Changing a minibinder against a Flavobacteriaceae 2'-5' RNA ligase superfamily protein

The target is a 2'-5' RNA ligase superfamily protein from Flavobacteriaceae, possibly a single domain of it.

Target sequence: MKTYSIVIQPSETIIEEVKQMKELLASKIGWFNSKNSLAHITINEFERNEKELENIKTKLTEITRYFKPQEVQFTNFDTFPNGAFFLAPNEESKQYLKQIMTSIHQKFPYPVKIKSNEPHISIGRRIQPEKIEIAKNLFPVNPNITFNCHKIALRVFNDDRKQFDIIETFPFLAEESQELIQGSLF

The starting design, a helical minibinder of 66 residues: MTDYEYEQLINLLDQIDQHRDDKNPERRARLVAKAREAVAYLEEHGSGEQAASILREFRAYLAEQQ

Co-folded model of the target and the binder:
């Protein structure tokens, strides 16, 4: 049994940019949850054995054949009442990312610990209310976070590093579905 | 408490939030048991505002599950 996560990983430039946001925030409010994590968009987290993981990889390979790459934009900072502080996508990017999430959730062969239906890039989690106000004031200009969404990543939690490691990626191949092609011919 | 210990407790709260209305009795029993362990750990080792906030959230969940 190991812990895995399926994510969308932004570009290296965006990962560094978000790291700088997290470091600036930590300089003002101290350590917070997710301070040391690299930027990503969570789709799910789950625990499985190695045999079940191979089945998941097969499903992901098949699902991602039919996804189309698209540029996505994260244009707002936002919060949830539970103290999450995060980057939110614009409406077009949100709908695109939700379609990817829904497709994966619908076809995922096992129960999961967490699944996400609201695409976001976390900066911090469960931040105290007074510190949330500091965070909002620290970032007064809307972000312009843009990257090409063209793959998903499968990660395993590394107990020694206390962080997730990428073990495989699944590119979006933009193939036409066989079902759609058959409908077009008949 | 270490940064990692806080992170694990917050990960548990995220699972609880997502499954709060889940009627699966095995998952509910497992989450309740983990929440009780979290309360005990926080009562013994937690200090400061972050620990108090997290403890309140676990206690609210457990009260809800009575």
């Amino acid at each position: 049994m190991k812990t895995y996560s399926i994510v969308i990983q932004p570009s290296e430039t965006i990962i560094e940019e978000v790291k700088q946001m997290k470091e600036l925030l930590a300089s003002k409010i101290g350590w917070f949850n997710s301070k040391n994590s690299l930027a990503h968009i969570t789709i799910n987290e789950f625990e499985r054995n190695e045999k079940e993981l191979e089945n998941i990889k097969t499903k992901l390979t098949e699902i991602t054949r039919y996804f189309k790459p698209q540029e996505v934009q994260f244009t707002n900072f936002d919060t949830f009442p539970n103290g999450a502080f995060f980057l939110a996508p614009n409406e077009e990017s949100k709908q695109y990312l939700k379609q990817i999430m829904t497709s994966i959730h619908q076809k995922f062969p096992y129960p999961v610990k967490i699944k996400s239906n609201e695409p976001h890039i976390s900066i911090g989690r469960r931040i105290q209310p007074e510190k949330i106000e500091i965070a909002k004031n620290l970032f007064p200009v809307n972000p312009n976070i843009t990257f090409n969404c063209h793959k998903i990543a499968l990660r395993v939690f590394n107990d020694d590093r206390k962080q997730f490691d990428i073990i495989e990626t699944f590119p979006f191949l933009a193939e036409e579905s066989q079902e759609l092609i058959q409908g077009s011919l008949f | 408490m270490t940064d990692y210990e806080y992170e694990q407790l917050i990960n548990l709260l995220d699972q609880i939030d997502q499954h709060r209305d889940d009627k699966n009795p095995e998952r509910r029993a497992r989450l309740v048991a983990k929440a009780r362990e979290a309360v005990a750990y926080l009562e013994e080792h937690g200090s400061g505002e972050q620990a108090a906030s997290i403890l309140r959230e676990f206690r609210a969940y457990l009260a809800e599950q009575q």

The site on the target consists mostly of loops and strands. The loops present Trp31, Asn33, Ser34, Arg125, Arg126 and Gln128, while the strands supply Lys113, Ile114, Lys115, Phe157 and Lys162. Each round applies several changes to the parent, meaning the best design so far. All structures and binding outcomes here come from prediction rather than measurement.

1. The binder changes are isoleucine 10 to serine, asparagine 11 to aspartate, glutamine 15 to glutamate and serine 53 to arginine. In helix 1, Ile10 rests against target Asn33, Arg125 and Arg126, Asn11 hydrogen-bonds to Arg125, and Gln15 meets Lys113 and Ile114. Ser53, in helix 3, grazes target Gln128. The result is likely a far better binder and becomes the parent. Ser10 hydrogen-bonds to Asn33 and touches Arg126, Asp11 forms a salt bridge with Arg125, Glu15 lies against Lys113, and Arg53 leans on Gln128. Added polarity and negative charge in helix 1 plausibly suit this basic surface, though no single change can take the credit.

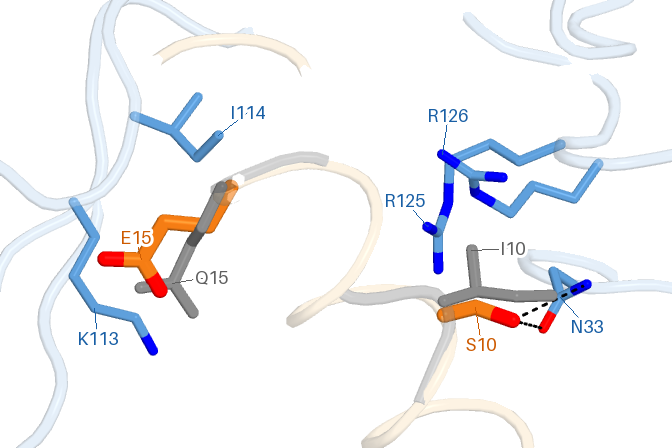
Isoleucine 10 to serine and glutamine 15 to glutamate, with old side chains gray, new ones orange, and target Asn33, Lys113, Ile114, Arg125 and Arg126 blue. Only one of the repeated predictions is pictured each time, with dashes for its possible hydrogen bonds; the text follows the consensus of the predictions, so the two can differ.

2. Helix 1 takes tyrosine 6 to asparagine, glutamate 7 to threonine and aspartate 14 to serine. Tyr6 and Glu7 touch target Trp31, and Glu7 also meets Asn33, hydrogen-bonds to the Ser34 backbone and pairs with Arg125. Asp14 bridges target Arg125 and Arg126. This variant is predicted to bind far worse. It has no reliable placement, perhaps because short neutral side chains cannot replace the salt bridges.

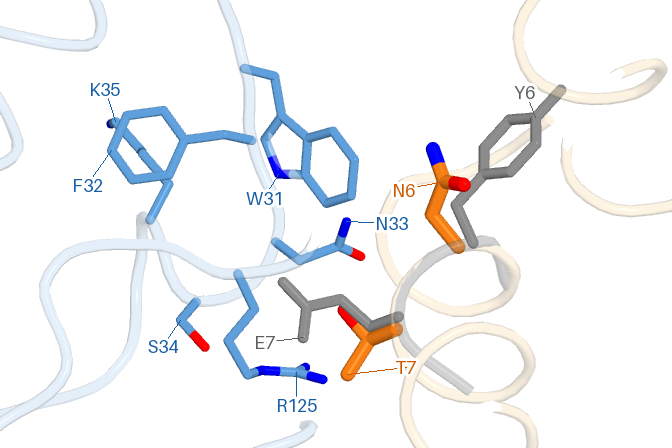
Glutamate 7 to threonine and tyrosine 6 to asparagine, overlaid on the parent's pose near target Trp31, Ser34 and Arg125.

3. This round combines aspartate 3 to tyrosine, aspartate 14 to alanine, arginine 27 to glutamine and arginine 53 to tyrosine. On the target, Asp3 touches Trp31, Asp14 holds Arg125 and Arg126, Arg27 in helix 2 brushes Pro111 and Val112, and Arg53 meets Gln128. Predicted binding deteriorates sharply. No dependable pose emerges, and losing the charge of Asp14 is one likely cause.

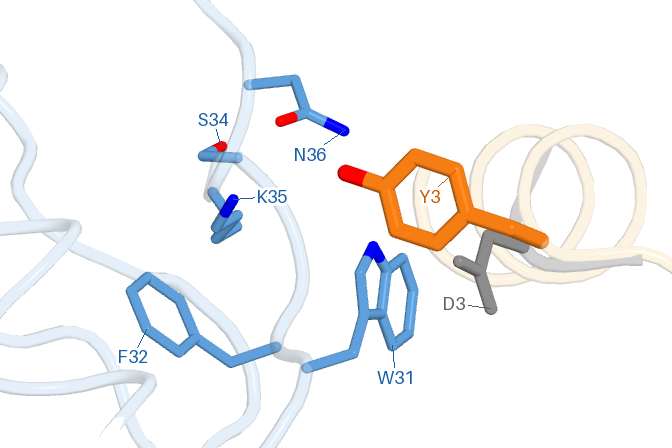
Aspartate 3 to tyrosine on the parent's pose, near target Trp31, Ser34 and Lys35.

4. Next come leucine 13 to histidine, glutamate 15 to glutamine, glutamine 18 to arginine and arginine 53 to leucine. The old residues contact target Arg126, Lys113, Ile114 and Gln128 respectively, and Gln18 also hydrogen-bonds to the Lys115 backbone. Introducing these changes is expected to lower binding greatly. The pose is uncertain, but an arginine at position 18 may be repelled by the target's nearby lysines.

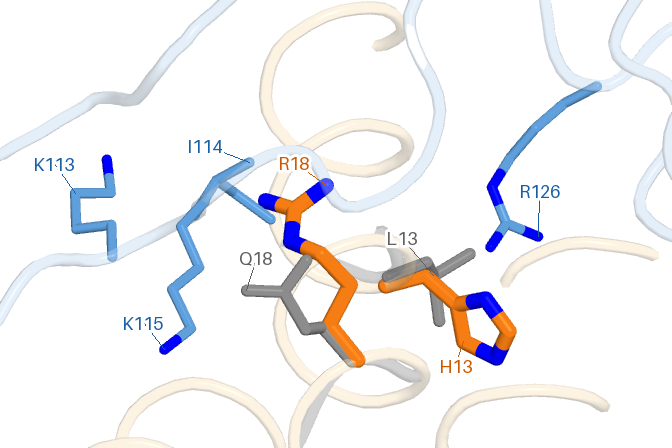
Glutamine 18 to arginine and leucine 13 to histidine on the parent's pose, with target Lys113, Ile114, Lys115 and Arg126.

5. The changes are tyrosine 4 to aspartate, glutamate 7 to alanine and aspartate 11 to lysine. Tyr4 lies against target Phe157 and Lys162, while both acids pair with target Arg125. The computed effect is strongly unfavorable. The binder finds no convincing position, possibly because it loses an aromatic contact and offers Arg125 a positive charge in place of acids.

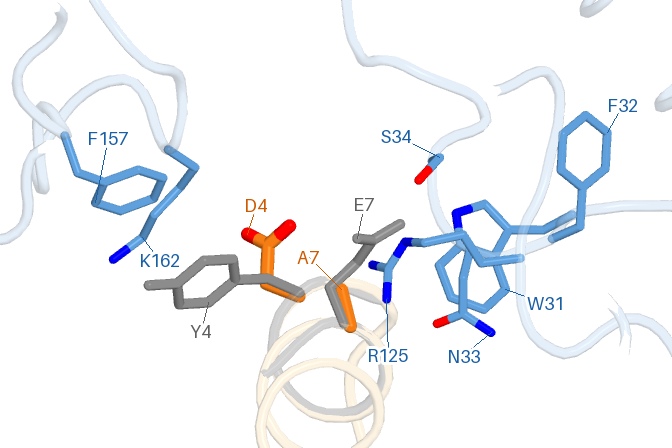
Glutamate 7 to alanine and tyrosine 4 to aspartate on the parent's pose, with target Trp31, Arg125, Phe157 and Lys162.

6. Here the binder takes tyrosine 6 to isoleucine, aspartate 11 to asparagine and glutamine 50 to methionine. Tyr6 rests on target Trp31, which Gln50 in helix 3 only grazes, and Asp11 pairs with target Arg125. Placed in the parent, these changes shift predicted binding favorably, and all are carried forward. Ile6 and Met50 both sit against Trp31, and the restored Asn11 hydrogen-bonds to Arg125, while Glu7 loses touch with target Asn33. Nonpolar packing around the tryptophan ring may explain the gain, and a salt bridge from position 11 appears dispensable.

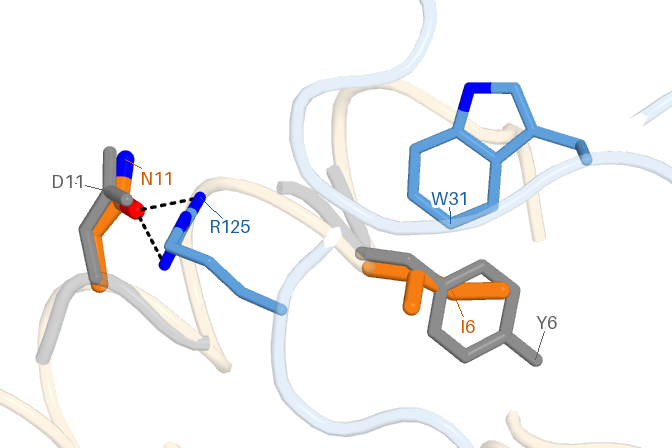
Tyrosine 6 to isoleucine and aspartate 11 to asparagine, with target Trp31 and Arg125.

7. The new parent receives serine 10 to threonine, glutamate 15 to methionine and glutamate 57 to aspartate. Ser10 hydrogen-bonds to target Asn33, Glu15 touches Lys113, and Glu57 in helix 3 pairs with Arg126. This is likely a much poorer binder than the parent. No trustworthy pose shows why, though threonine's extra methyl might crowd its neighbors and the shorter aspartate might not reach Arg126.

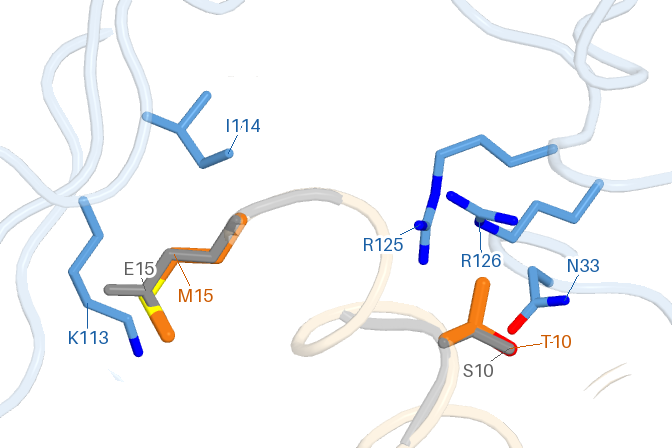
Serine 10 to threonine and glutamate 15 to methionine on the parent's pose, near target Asn33, Lys113 and Arg126.

8. This round tries glutamine 18 to arginine, arginine 28 to serine, glutamate 49 to proline and phenylalanine 58 to leucine. Gln18 engages target Ile114 and Lys115, Glu49 brushes Gln128, and binder Arg28 and Phe58 make no lasting target contact. The variant is modelled to bind far worse. Its placement is unresolved. Arginine again brings positive charge toward target lysines, and proline could distort helix 3.

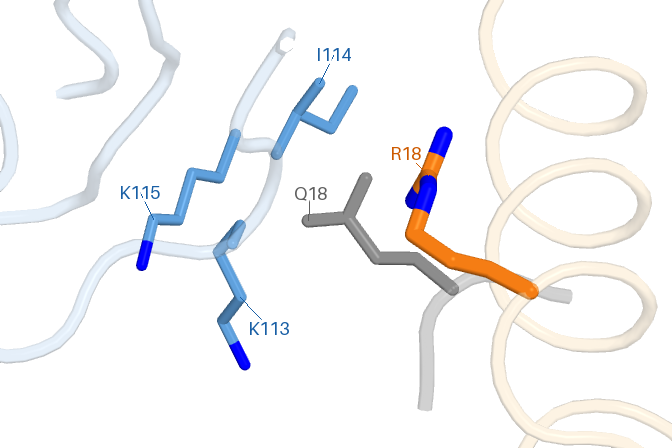
Glutamine 18 to arginine, with target Lys113, Ile114 and Lys115.

9. The changes are aspartate 3 to glutamate, glutamate 7 to aspartate, aspartate 14 to proline and glutamate 57 to glycine. Asp3 touches target Trp31, and the other acids form salt bridges with target Arg125, Arg126 or both. Computed binding falls steeply against the parent. There is no credible pose, plausibly because proline and glycine both remove charge and tend to destabilize helices.

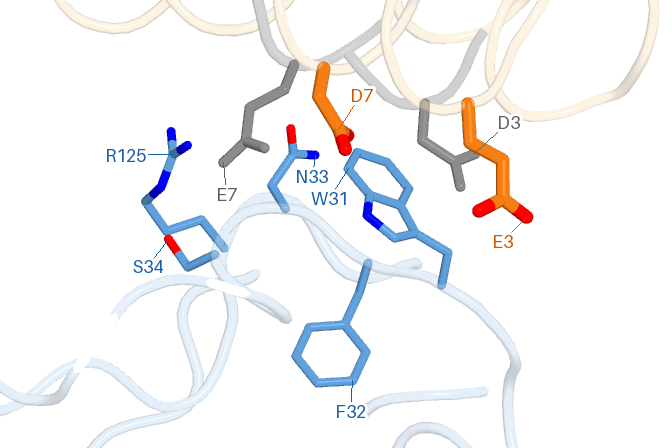
Glutamate 7 to aspartate and aspartate 3 to glutamate on the parent's pose, near target Trp31, Ser34 and Arg125.

10. Glutamate 15 to glutamine comes with glutamate 49 to alanine and arginine 53 to lysine. Glu15 meets target Lys113, while Arg53 rests on target Gln128 and Glu49 skims it. Introducing them is predicted to lower binding. Gln15 keeps the Lys113 contact, Ala49 makes no consistent contact, and Lys53 sits close to target Arg126. Repulsion between those positive side chains is a reasonable suspect.

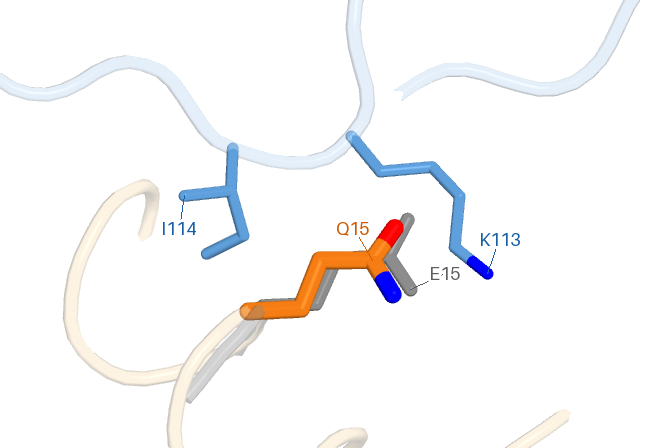
Glutamate 15 to glutamine, with target Lys113 and Ile114.

11. The binder takes glutamate 7 to lysine, leucine 13 to tyrosine, glutamate 15 to leucine and arginine 27 to glutamine. On the target, Glu7 engages Trp31, Ser34 and Arg125, Leu13 touches Arg126, Glu15 meets Lys113, and Arg27 grazes Pro111 and Val112. The prediction is strongly unfavorable. The binder adopts a different pose, with Tyr13 against target Pro69, Asn148 and His150 and the other new residues lacking stable contacts. Reversing the charge that faces Arg125 may disfavor the original site.

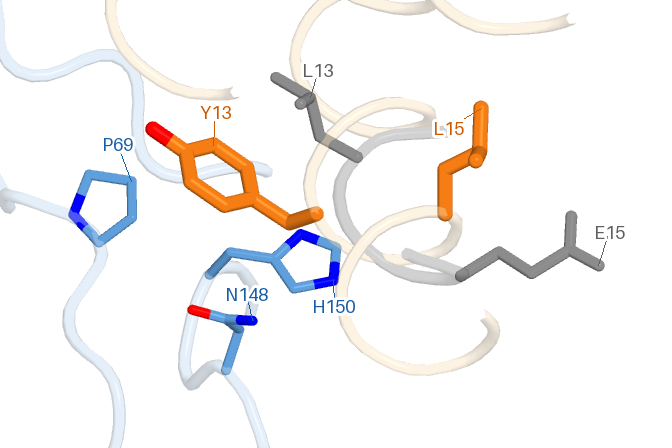
Leucine 13 to tyrosine and glutamate 15 to leucine, with the parent overlaid on the variant's pose beside target Pro69, Asn148 and His150.

12. Next are leucine 13 to phenylalanine, aspartate 17 to asparagine and arginine 53 to glutamate. Leu13 lies against target Arg126, Asp17 forms a salt bridge with it, and Arg53 meets Gln128. In the parent, these changes shift modelled binding unfavorably. Phe13 only brushes Arg126, Asn17 has no regular partner, and Glu53 scarcely reaches Gln128. Binder Asp14 also loses its bridge to Arg126, and a new hydrogen bond from Ser10 to that arginine apparently does not compensate.

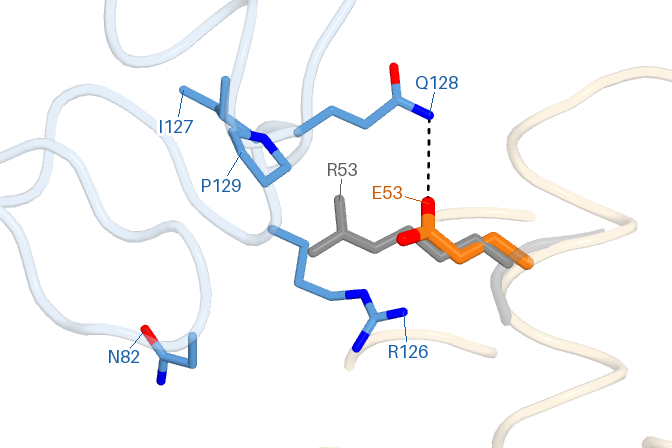
Arginine 53 to glutamate, near target Asn82, Arg126 and Gln128.

13. This round joins glutamate 7 to alanine, leucine 13 to valine, methionine 50 to phenylalanine and glutamate 57 to phenylalanine. Glu7 and Met50 touch target Trp31, Glu7 pairs with Arg125, and Leu13 and Glu57 engage Arg126. The design is likely a far poorer binder than the parent. It cannot be placed with confidence, and losing an acid at each target arginine may be responsible.

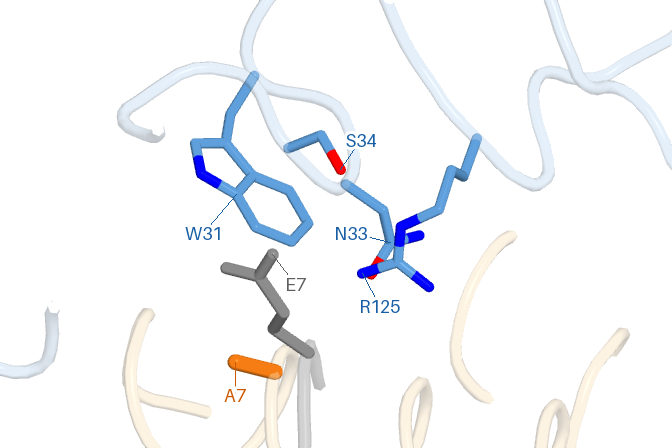
Glutamate 7 to alanine on the parent's pose, with target Trp31, Asn33, Ser34 and Arg125.

14. The changes are histidine 19 to phenylalanine, glutamate 49 to alanine and methionine 50 to serine. His19 hydrogen-bonds to the backbone of target Lys113, Glu49 skims Gln128, and Met50 rests on Trp31. This variant is expected to bind worse. Phe19 touches Lys113 without the hydrogen bond, and Ala49 and Ser50 make no sustained contact, although Glu7 regains target Asn33. The lost backbone bond and thinner packing around Trp31 could both contribute.

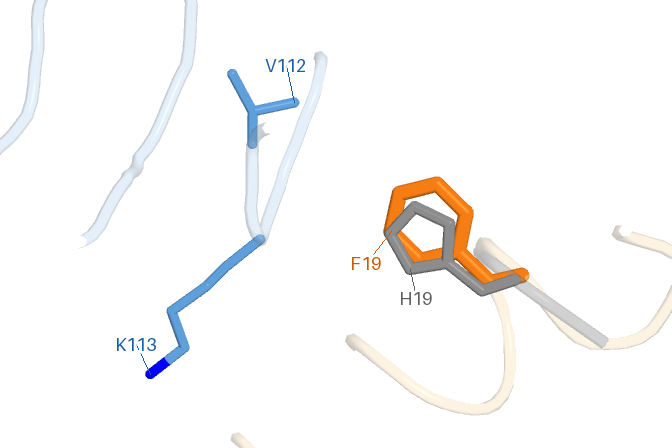
Histidine 19 to phenylalanine, with target Val112 and Lys113.

15. Aspartate 14 to alanine accompanies glutamate 49 to tyrosine and arginine 53 to lysine. Asp14 bridges target Arg125 and Arg126, and the others lie by target Gln128. Predicted binding deteriorates sharply. No reliable pose remains. Lys53 also appears in the milder loss of round 10, so suspicion falls on removing Asp14, though Tyr49 may play a part.

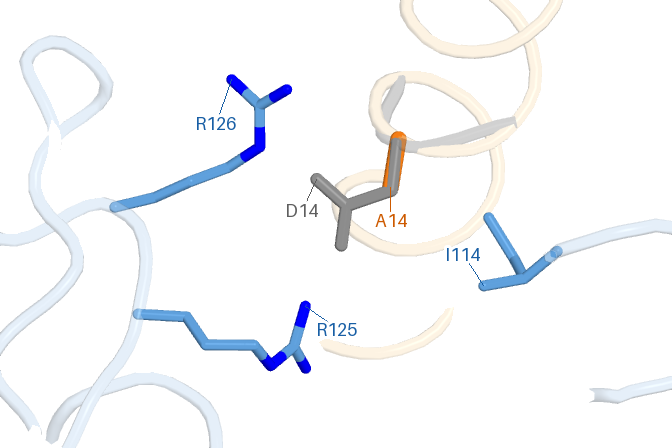
Aspartate 14 to alanine on the parent's pose, with target Ile114, Arg125 and Arg126.

16. The parent receives aspartate 3 to histidine, glutamate 7 to aspartate, glutamate 15 to aspartate and arginine 53 to isoleucine. On the target, Asp3 touches Trp31, Glu7 spans Trp31, Ser34 and Arg125, Glu15 meets Lys113, and Arg53 meets Gln128. Introducing this set is predicted to lower binding greatly. The pose is uncertain, but as in round 9, aspartate at position 7 may have the charge without the necessary reach.

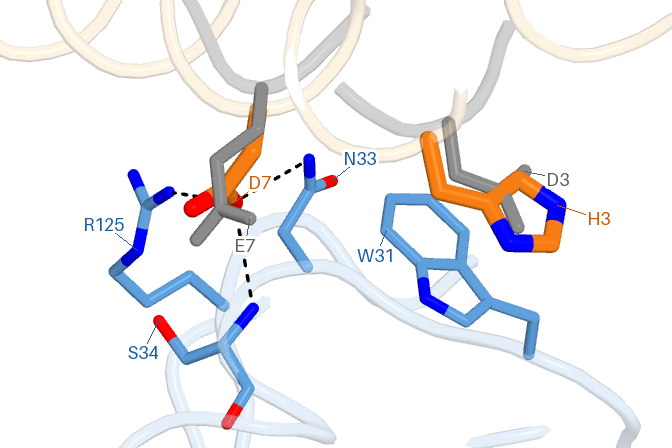
Glutamate 7 to aspartate and aspartate 3 to histidine, with target Trp31, Asn33, Ser34 and Arg125.

17. Helix 1 takes isoleucine 6 to tyrosine, asparagine 11 to lysine and glutamate 15 to aspartate. Ile6 rests on target Trp31, Asn11 hydrogen-bonds to Arg125, and Glu15 touches Lys113. The modelled effect is strongly unfavorable. No settled pose results. Earlier parents accommodate Tyr6, so lysine facing Arg125 or the shortened acid at position 15 seems a likelier cause.

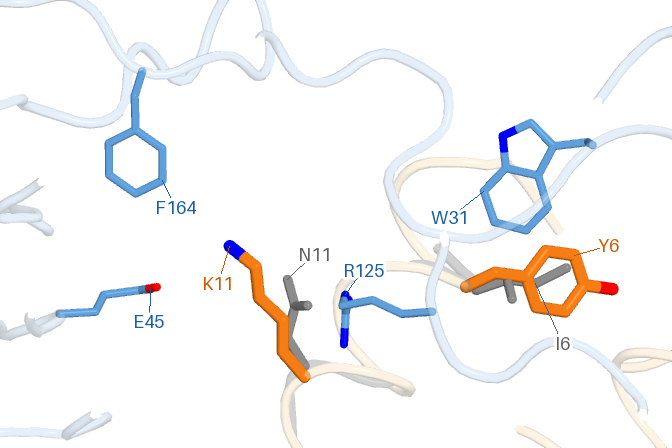
Isoleucine 6 to tyrosine and asparagine 11 to lysine, with target Trp31, Glu45, Arg125 and Phe164.

18. This round tries serine 10 to threonine, glutamine 18 to aspartate, arginine 53 to lysine and glutamate 57 to histidine. Ser10 hydrogen-bonds to target Asn33 and Gln18 to the Lys115 backbone, while Arg53 meets Gln128 and Glu57 pairs with Arg126. Placed in the parent, the changes shift computed binding far downward. With no dependable pose and polar contacts at risk in helices 1 and 3, the cause cannot be singled out.

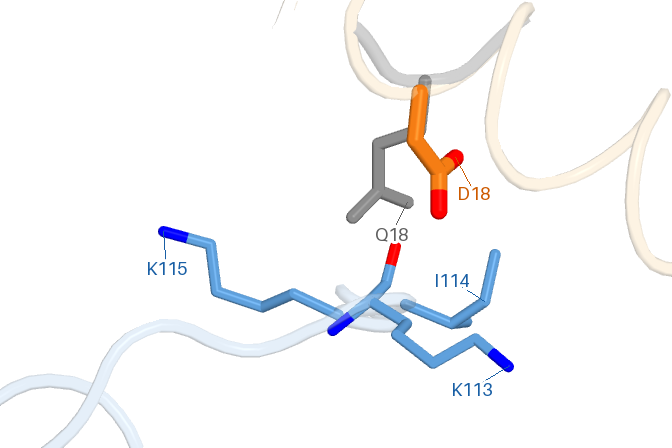
Glutamine 18 to aspartate on the parent's pose, with target Lys113, Ile114 and Lys115.

The best design is the one from round 6, which has a confidently modelled interface and is predicted to bind far better than the start. It differs from the start by Ile6, Ser10, Glu15, Met50 and Arg53.

Final sequence: MTDYEIEQLSNLLDEIDQHRDDKNPERRARLVAKAREAVAYLEEHGSGEMAARILREFRAYLAEQQ

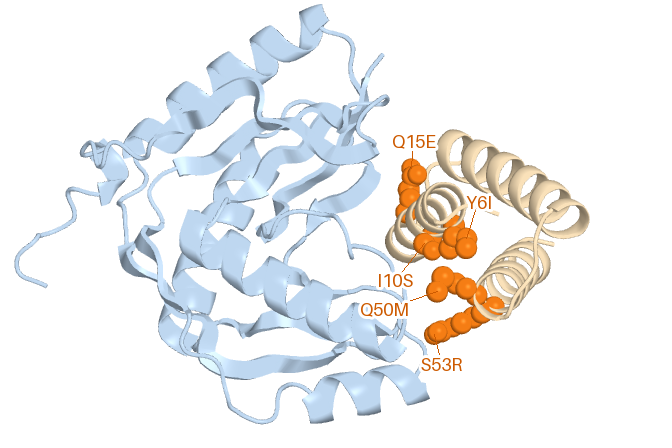
The whole final complex, with the target pale blue, the binder pale orange and side chains that differ from the start as orange spheres.

Because the changes come in groups, the lessons for single positions are inferences. Above all, the predictions favor acids facing target Arg125 and Arg126. Binder Glu7 pairs with the first, Asp17 and Glu57 with the second, and Asp14 with both, supported by Asn11 and Leu13. Every variant that alters Glu7, Asp14 or Glu57 is predicted to bind far worse, even when glutamate only shortens to aspartate.

Around that center, the predictions favor nonpolar Ile6 and Met50 against target Trp31, aromatic Tyr4 against target Phe157 and Lys162, small polar Ser10 at target Asn33, and long Arg53 along target Gln128. On the target strand from Lys113 to Lys115, they favor backbone hydrogen bonds from binder Gln18 and His19, with Glu15 alongside. They argue against positive charge at binder positions 7, 11 and 18, lysine at 53, proline within the helices, and any trimming of the acids that reach the target's arginines.